The surface that this nanobody covered on its target, a SPOR domain-containing protein from Rhodobacterales, was built largely from strands and their adjoining loops. It offered exposed backbone and hydrophobic side chains, with charged residues among them. All structures and binding effects described here came from computer prediction, and none was measured.

Target sequence: MQDVDPDTIPAGTRLVQLGAYDSPDVAKQEWDRLAARFGDYLAGKSRVIQLAESGGRNFYRLRAMGFADINDSRRFCSALVAERAECIPVSAK

Starting nanobody: QVQLQESGGGLVQAGGSLRLSCAASRSSSVIYEMNWYRQPPGMQRELVATIIGFAFTNYADSVKGRFTISRDRARNTVYLQMNSLKPEDTGVYYCNAKAYDLADYTEYDYWGQGTQVTVSS

This is the structural model for those sequences.
């Protein structure tokens, strides 16, 4: 598992978002749970934990990087959603 | 384009409960945040509760501990459970969705038409 600094990701890079959490530690815990459930899908993906703000309150996006194109990220999310896990395709900004 | 339809408002006695629902239409846009706002009589619209994804929730201080926002993936619906209602909770409650369109990378902000909540003493 490789951590990637969100500030180094070029705009337009295809990512998926796996959840939104109160702290980086909770986001890391959720990544570990997902890797245990979906090891084949998450193998070779990079973990991205991105600070964001809504309503004046900070939160942390848990994202994955390593998708070739939008179809790749959509197939990934379809597999997770079929197993009732949170996943949406996104692009880096 | 996402369309939002609120329901569940009404007249309730102080101390009572209501559950508001906001059904979102399916679209090519991906909803990443859902909010409830309210507009009390003669006042500006104010944020009540936020849910981002399915895990991160946030509340206005005035409703914390009494209101709970939740989201149902299967029904594409967000809920606001309102307990221990006070006359000060009276207002029109609006559902708001922030969405990301994968086709053109644009973020959109969608609003419902609102549902009236009246809390009598």

Residues are numbered sequentially along each chain, not by an antibody scheme. At the start, the binder's CDR2 lay against target Ala20, Tyr21, Asp22, Arg57, Phe59 and Glu86. CDR1 reached target Ser54 and Ile88, while CDR3 met target Arg14, Pro89, Val90, Ser91 and Lys93.

Trial 1 introduced p.Gly53Ser + p.Ala55Ser in CDR2, a pair that was expected to help. Binder Gly53 had only grazed target Glu86, whereas Ser53 hydrogen-bonded to it and rested against target Gly19 and Ala20. Binder position 55 exchanged contact with target Tyr21 for a hydrogen bond to the backbone of target Ala20. The pose shifted, bringing binder Val30 onto target Val81 and binder Tyr32 onto target Ile88, while binder Phe56 lost its backbone hydrogen bond with target Ala20. Small hydroxyl side chains probably suited these polar groups, though neither serine was tested alone. Both were carried forward in the running best.

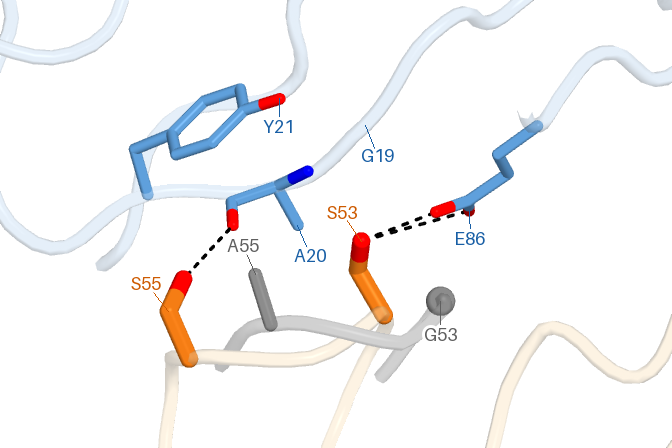
The p.Gly53Ser + p.Ala55Ser site, with old side chains in gray, new ones in orange, and target Gly19, Ala20, Tyr21 and Glu86 in blue. These views use one predicted model apiece and draw its polar contacts as dashes; some don't hold up in repeat predictions, and the text doesn't count them.

Trial 2 made p.Thr106Glu in CDR3, which was expected to make little difference. Neither threonine nor glutamate kept up any contact with the target, so the added charge presumably had no partner there. The running best retained Thr106.

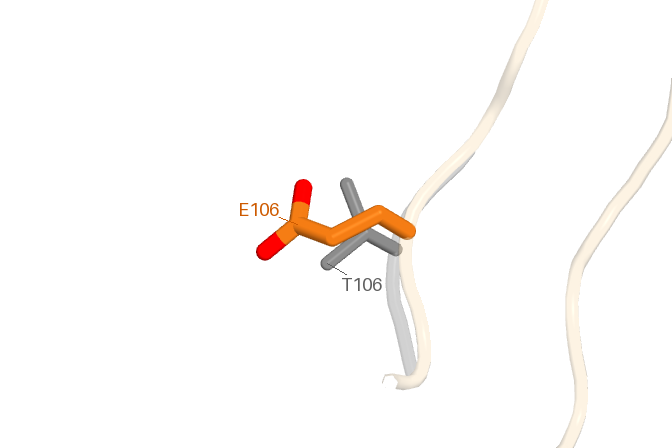
The p.Thr106Glu site, with no target residue near enough to be drawn.

Trial 3 combined p.Ser53Gly + p.Asn58Asp in CDR2, leaving the design far less likely to bind, by the model. Glycine gave up the hydrogen bond to target Glu86 and the fit against target Gly19 and Ala20. Binder Asp58 formed a salt bridge with target Arg57, but lacked asparagine's hydrogen bonds to the backbone of target Ser54 and Gly55. As the pose moved, CDR1 also lost contacts with target Val81 and Ile88. The new charge pair apparently could not offset these losses, and neither mutation was kept.

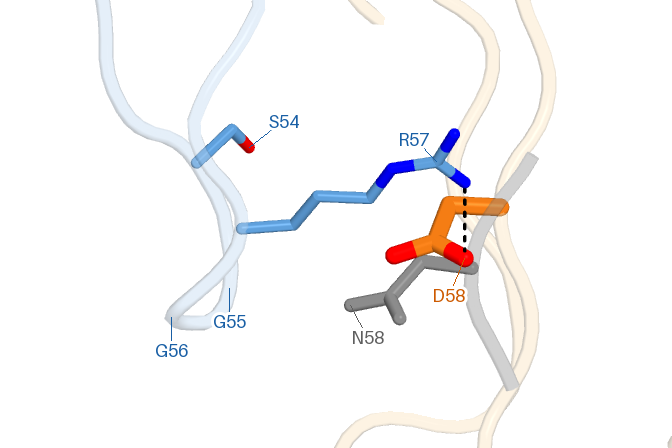
The p.Asn58Asp mutation beside target Ser54, Gly55, Gly56 and Arg57.

In trial 4, p.Phe54Leu in CDR2 was expected to hurt badly. Binder Phe54 had hardly touched target Glu86, and Leu54 gained a hydrogen bond to it through its backbone. However, the binder shifted, taking its Val30 off target Val81 and its Tyr32 and Tyr100 off target Ile88. The ring may have supported the loop shape that positioned these other contacts. Phe54 stayed.

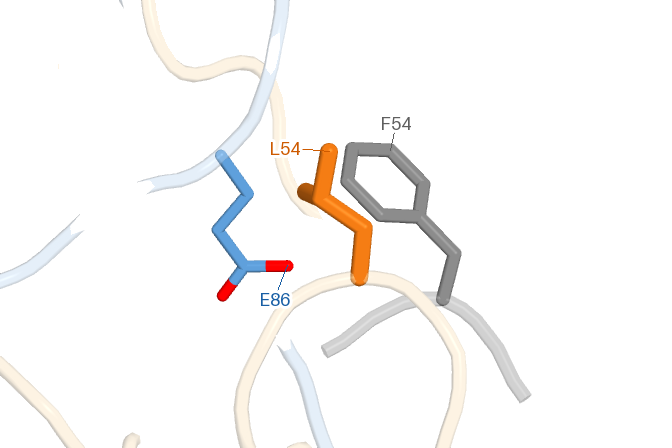
The p.Phe54Leu mutation next to target Glu86.

Trial 5 paired p.Tyr32Gln + p.Phe56Met, and the model found binding much less likely. Binder Tyr32 in CDR1 had covered target Ile88, and binder Phe56 in CDR2 had lain against target Ser54, Arg57 and Phe59. The variant could not be placed reliably, so its contacts were unknown. Losing either ring could have mattered, and the pair was discarded.

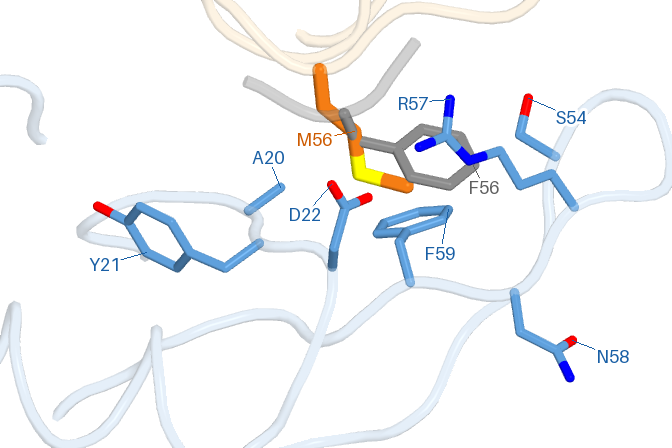
The p.Phe56Met site, with target residues including Ala20, Ser54, Arg57 and Phe59.

Trial 6 added one carbon in CDR1 with p.Val30Ile, which was expected to hurt greatly. Valine had bridged target Val81, on a helix, and target Ile88, on a strand. Isoleucine held only the latter, and binder Leu102 also came away from target Val81. New contacts elsewhere with target Glu86 and Ile70 did not compensate. The space may have been too snug for a longer side chain, and Val30 remained.

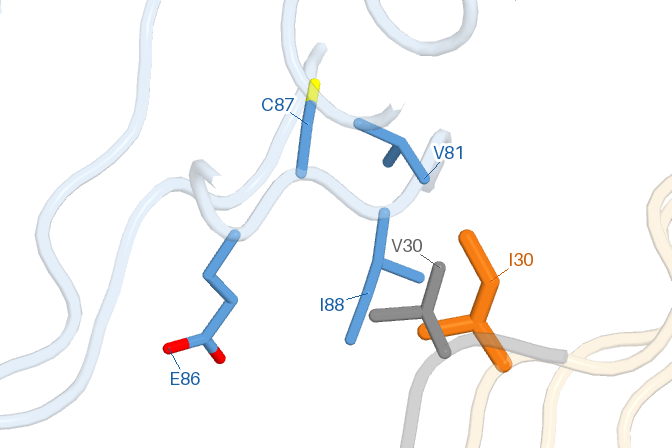
The p.Val30Ile mutation among target Val81, Glu86, Cys87 and Ile88.

With p.Tyr105Asp in CDR3, trial 7 gave a design more likely to bind, by the model. Tyrosine had leaned on target Arg74, while aspartate contacted both Ile70 and Arg74 of the target helix. Binder Leu102 also gained contact with target Cys77 and hydrogen-bonded through its backbone to target Arg74. A short acidic side chain plausibly complemented the arginine and let the loop settle against the helix. This became the running best.

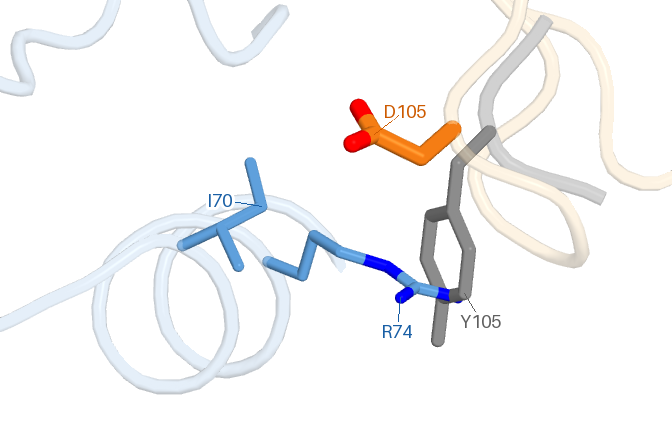
The p.Tyr105Asp mutation with target Ile70 and Arg74.

Trial 8 tested p.Phe56Asn + p.Asp104Tyr, together expected to hurt severely. Binder Phe56 had rested on target Arg57 and Phe59, whereas binder Asp104 in CDR3 had only brushed target Arg74. No trustworthy pose emerged. A polar amide may have been a poor partner for target Phe59, but the CDR3 mutation could also have been responsible. Both were dropped.

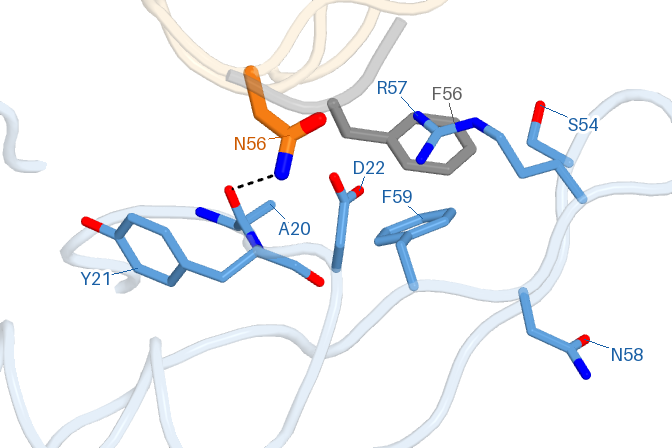
The p.Phe56Asn site, with target residues including Ala20, Tyr21, Arg57 and Phe59.

Trial 9, p.Asn58Asp + p.Asp105Tyr, made binding far less likely, by the model. Binder Asp58 again traded hydrogen bonds to the target backbone for a salt bridge with target Arg57; unlike asparagine, a charged aspartate side chain has no hydrogen to donate. Binder Tyr105 left target Ile70 and Arg74 and scarcely reached target Ser91, and binder Leu102 lost its hydrogen bond to target Arg74. Undoing trial 7 probably explained part of the decline. The running best stood.

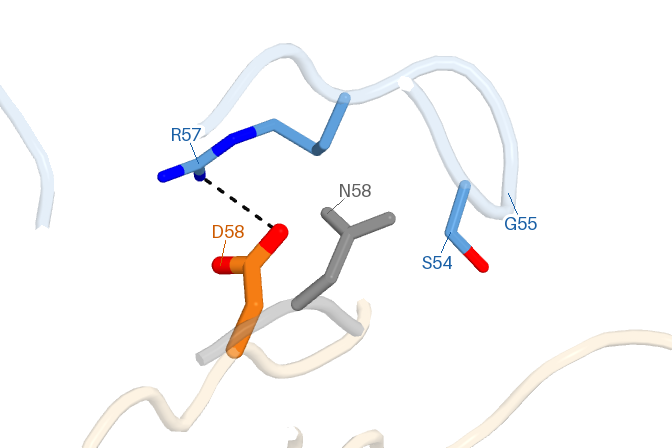
The p.Asn58Asp mutation near target Ser54, Gly55 and Arg57.

Trial 10 brought in p.Asn58Ser + p.Leu102His and was expected to hurt a great deal. The shorter Ser58 of the binder only skimmed target Ser54, Gly55 and Arg57. In CDR3, Leu102 had sat on a hydrophobic patch formed by target Cys77, Val81 and Pro89, but histidine engaged only target Arg74. Binder Val30 also lost target Val81. With two parts of the interface disturbed at once, the blame could not be divided, and neither mutation was retained.

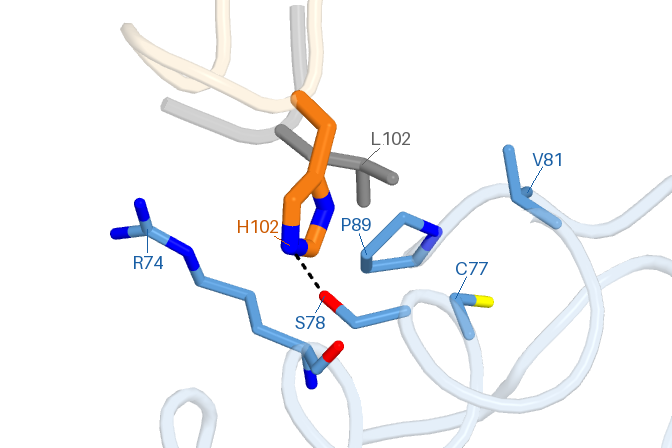
The p.Leu102His mutation with target Arg74, Cys77, Ser78, Val81 and Pro89.

In trial 11, p.Leu102Tyr alone left the nanobody much less likely to bind, by the model. Of leucine's partners, tyrosine kept only target Pro89. Binder Val30 parted from target Val81, and binder Asp105 from target Arg74. The long, flat ring probably fitted the patch less well than a branched aliphatic chain, and Leu102 was kept.

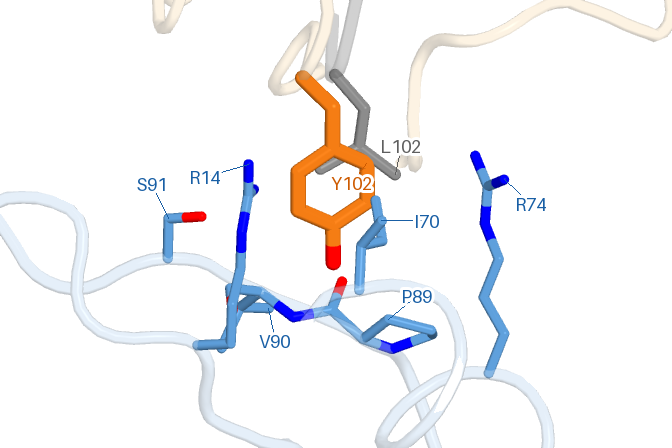
The p.Leu102Tyr site, with the old binder laid onto the new pose, near target residues including Ile70, Arg74 and Pro89.

Trial 12 changed two CDR3 neighbours, p.Leu102Pro + p.Ala103Asn, and this was expected to hurt heavily. Proline left the hydrophobic patch and made only glancing contact with target Arg74. The backbone of binder Ala103 had hydrogen-bonded to that arginine, but Asn103 found no lasting partner. Proline's constrained backbone may have reshaped the loop, although its effect was not isolated. The pair was set aside.

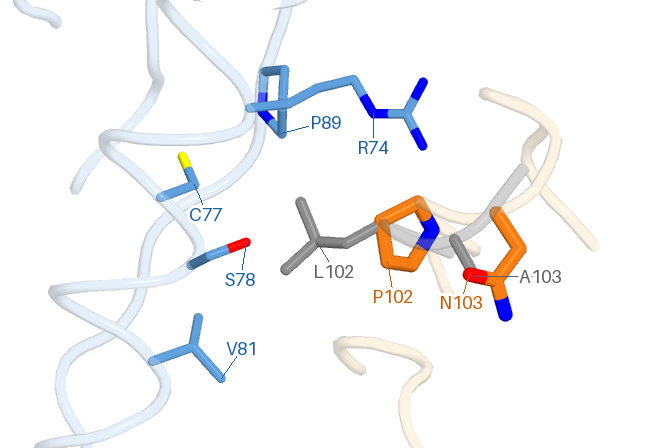
The p.Leu102Pro + p.Ala103Asn mutations beside target Arg74, Cys77, Ser78, Val81 and Pro89.

Trial 13 applied p.Phe56Val + p.Asn58Thr in CDR2, and the model judged the design more likely to bind. Binder Val56 kept the contact with target Phe59 and exchanged target Arg57 for target Ala20 and Tyr21. Binder Thr58 stayed against target Arg57, without asparagine's hydrogen bonds to the target backbone, so those bonds were dispensable in this setting. Both new residues are compact and beta-branched, which may have suited a close approach to the target strands, but neither could be credited separately. Both joined the running best.

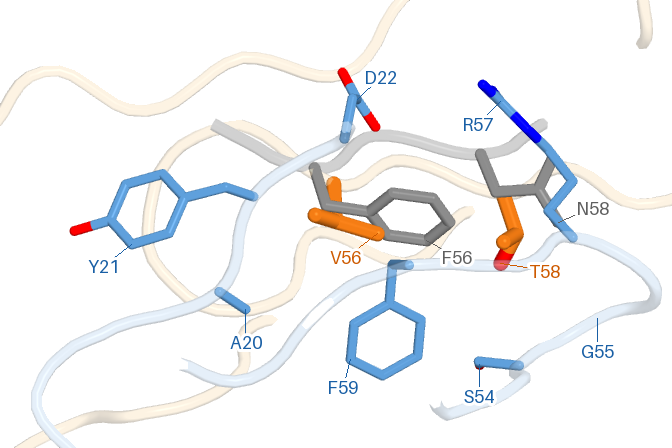
The p.Phe56Val + p.Asn58Thr mutations, with target residues including Ala20, Tyr21, Arg57 and Phe59.

In trial 14, p.Leu102Asn was expected to hurt. Asparagine hydrogen-bonded through its backbone to target Arg74 but gave up target Cys77, Val81 and Pro89, and binder Asp105 lost target Ile70. Because asparagine is close to leucine in size, this suggested that the patch needed nonpolar character as well as a suitable shape. Leucine stayed.

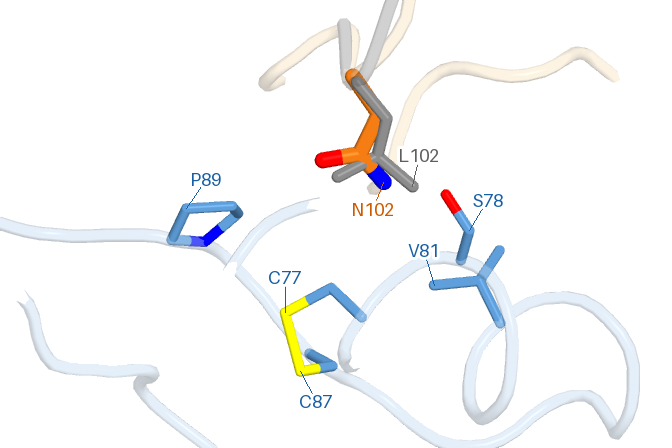
The p.Leu102Asn mutation among target Cys77, Ser78, Val81, Cys87 and Pro89.

Trial 15 joined p.Thr58Tyr + p.Leu102Tyr, making binding far less likely, by the model. Binder Tyr58 lay against target Arg57, as threonine had. Binder Tyr102 again held only target Pro89, while binder Val30 lost target Val81 and binder Asp105 lost target Ile70. The resemblance to trial 11 pointed to position 102 and left the effect of Tyr58 unresolved. Neither was adopted.

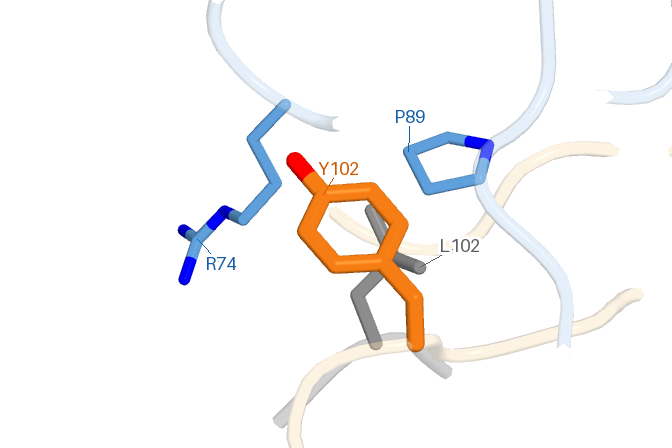
The p.Leu102Tyr site near target Arg74 and Pro89, with the old binder laid onto the new pose.

Trial 17's predecessor in CDR2 and CDR3, trial 16, made p.Val56Arg + p.Tyr100Ile and was expected to hurt sharply. Binder Val56 had nestled against target Ala20, Tyr21 and Phe59, and binder Tyr100 had covered target Ile88 and Pro89. The variant had no dependable placement, so new contacts could not explain the result. A long cation near target Arg57 and the loss of an aromatic surface were both possible causes. The running best was unchanged.

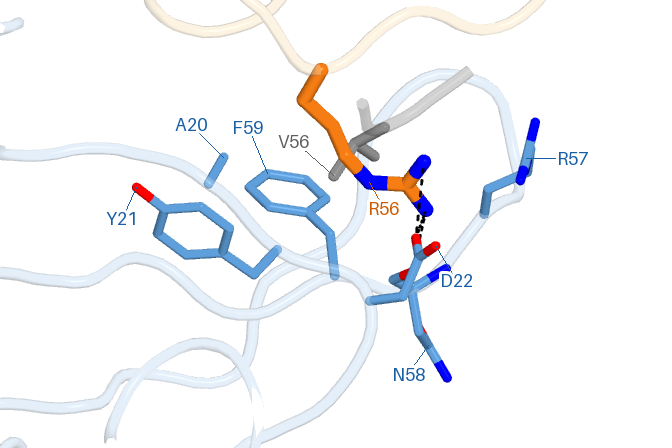
The p.Val56Arg site, with target residues including Ala20, Tyr21, Arg57 and Phe59.

Trial 17 introduced p.Ile52Trp + p.Asp105Phe, and by the model the result was much less likely to bind. In CDR2, Trp52 kept isoleucine's contact with target Phe59 and added target Ser54. Binder Phe105 still touched target Arg74, but lost the salt bridge that aspartate by then made with it, along with the contact to target Ile70. The loss fitted the earlier preference for aspartate over tyrosine, though tryptophan's bulk may have contributed. Neither mutation was carried forward.

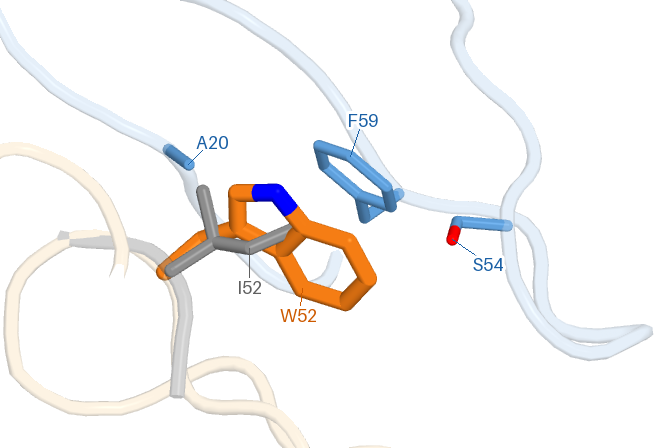
The p.Ile52Trp mutation with target Ala20, Ser54 and Phe59.

The best design overall came from trial 13 and carried p.Gly53Ser + p.Ala55Ser + p.Phe56Val + p.Asn58Thr + p.Tyr105Asp. By the model it was far more likely to bind than the starting nanobody, and its interface was predicted with confidence.

Final nanobody: QVQLQESGGGLVQAGGSLRLSCAASRSSSVIYEMNWYRQPPGMQRELVATIISFSVTTYADSVKGRFTISRDRARNTVYLQMNSLKPEDTGVYYCNAKAYDLADDTEYDYWGQGTQVTVSS

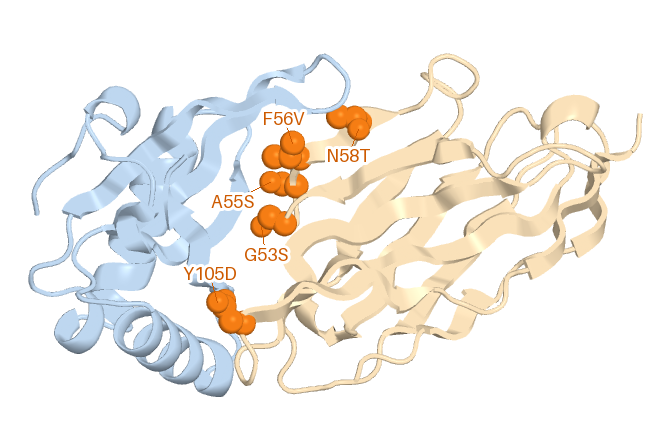
The whole final complex, with the target in pale blue, the binder in pale orange and the side chains that differ from the start as orange spheres.

The predictions favored compact CDR2 side chains: serines at binder positions 53 and 55 to hydrogen-bond with the backbone of target Ala20, the former also reaching target Glu86. Beside them, binder Ile52 and Val56 met target Phe59, and binder Thr57 and Thr58 engaged target Arg57. On the target's hydrophobic surface of Cys77, Val81, Ile88 and Pro89, the predictions favored the aliphatic Val30 and Leu102 of the binder, accompanied by its Tyr32 and Tyr100. They also favored a short acid at binder position 105, facing target Arg74. The binder changes they most clearly disfavored were enlarging Val30 to isoleucine, making Leu102 polar or aromatic, and replacing Phe54 with leucine, despite that ring's slight contact. Aspartate at binder position 58 and polar or charged residues at 56 also fared poorly, but only in combinations, so the case for avoiding them was weaker.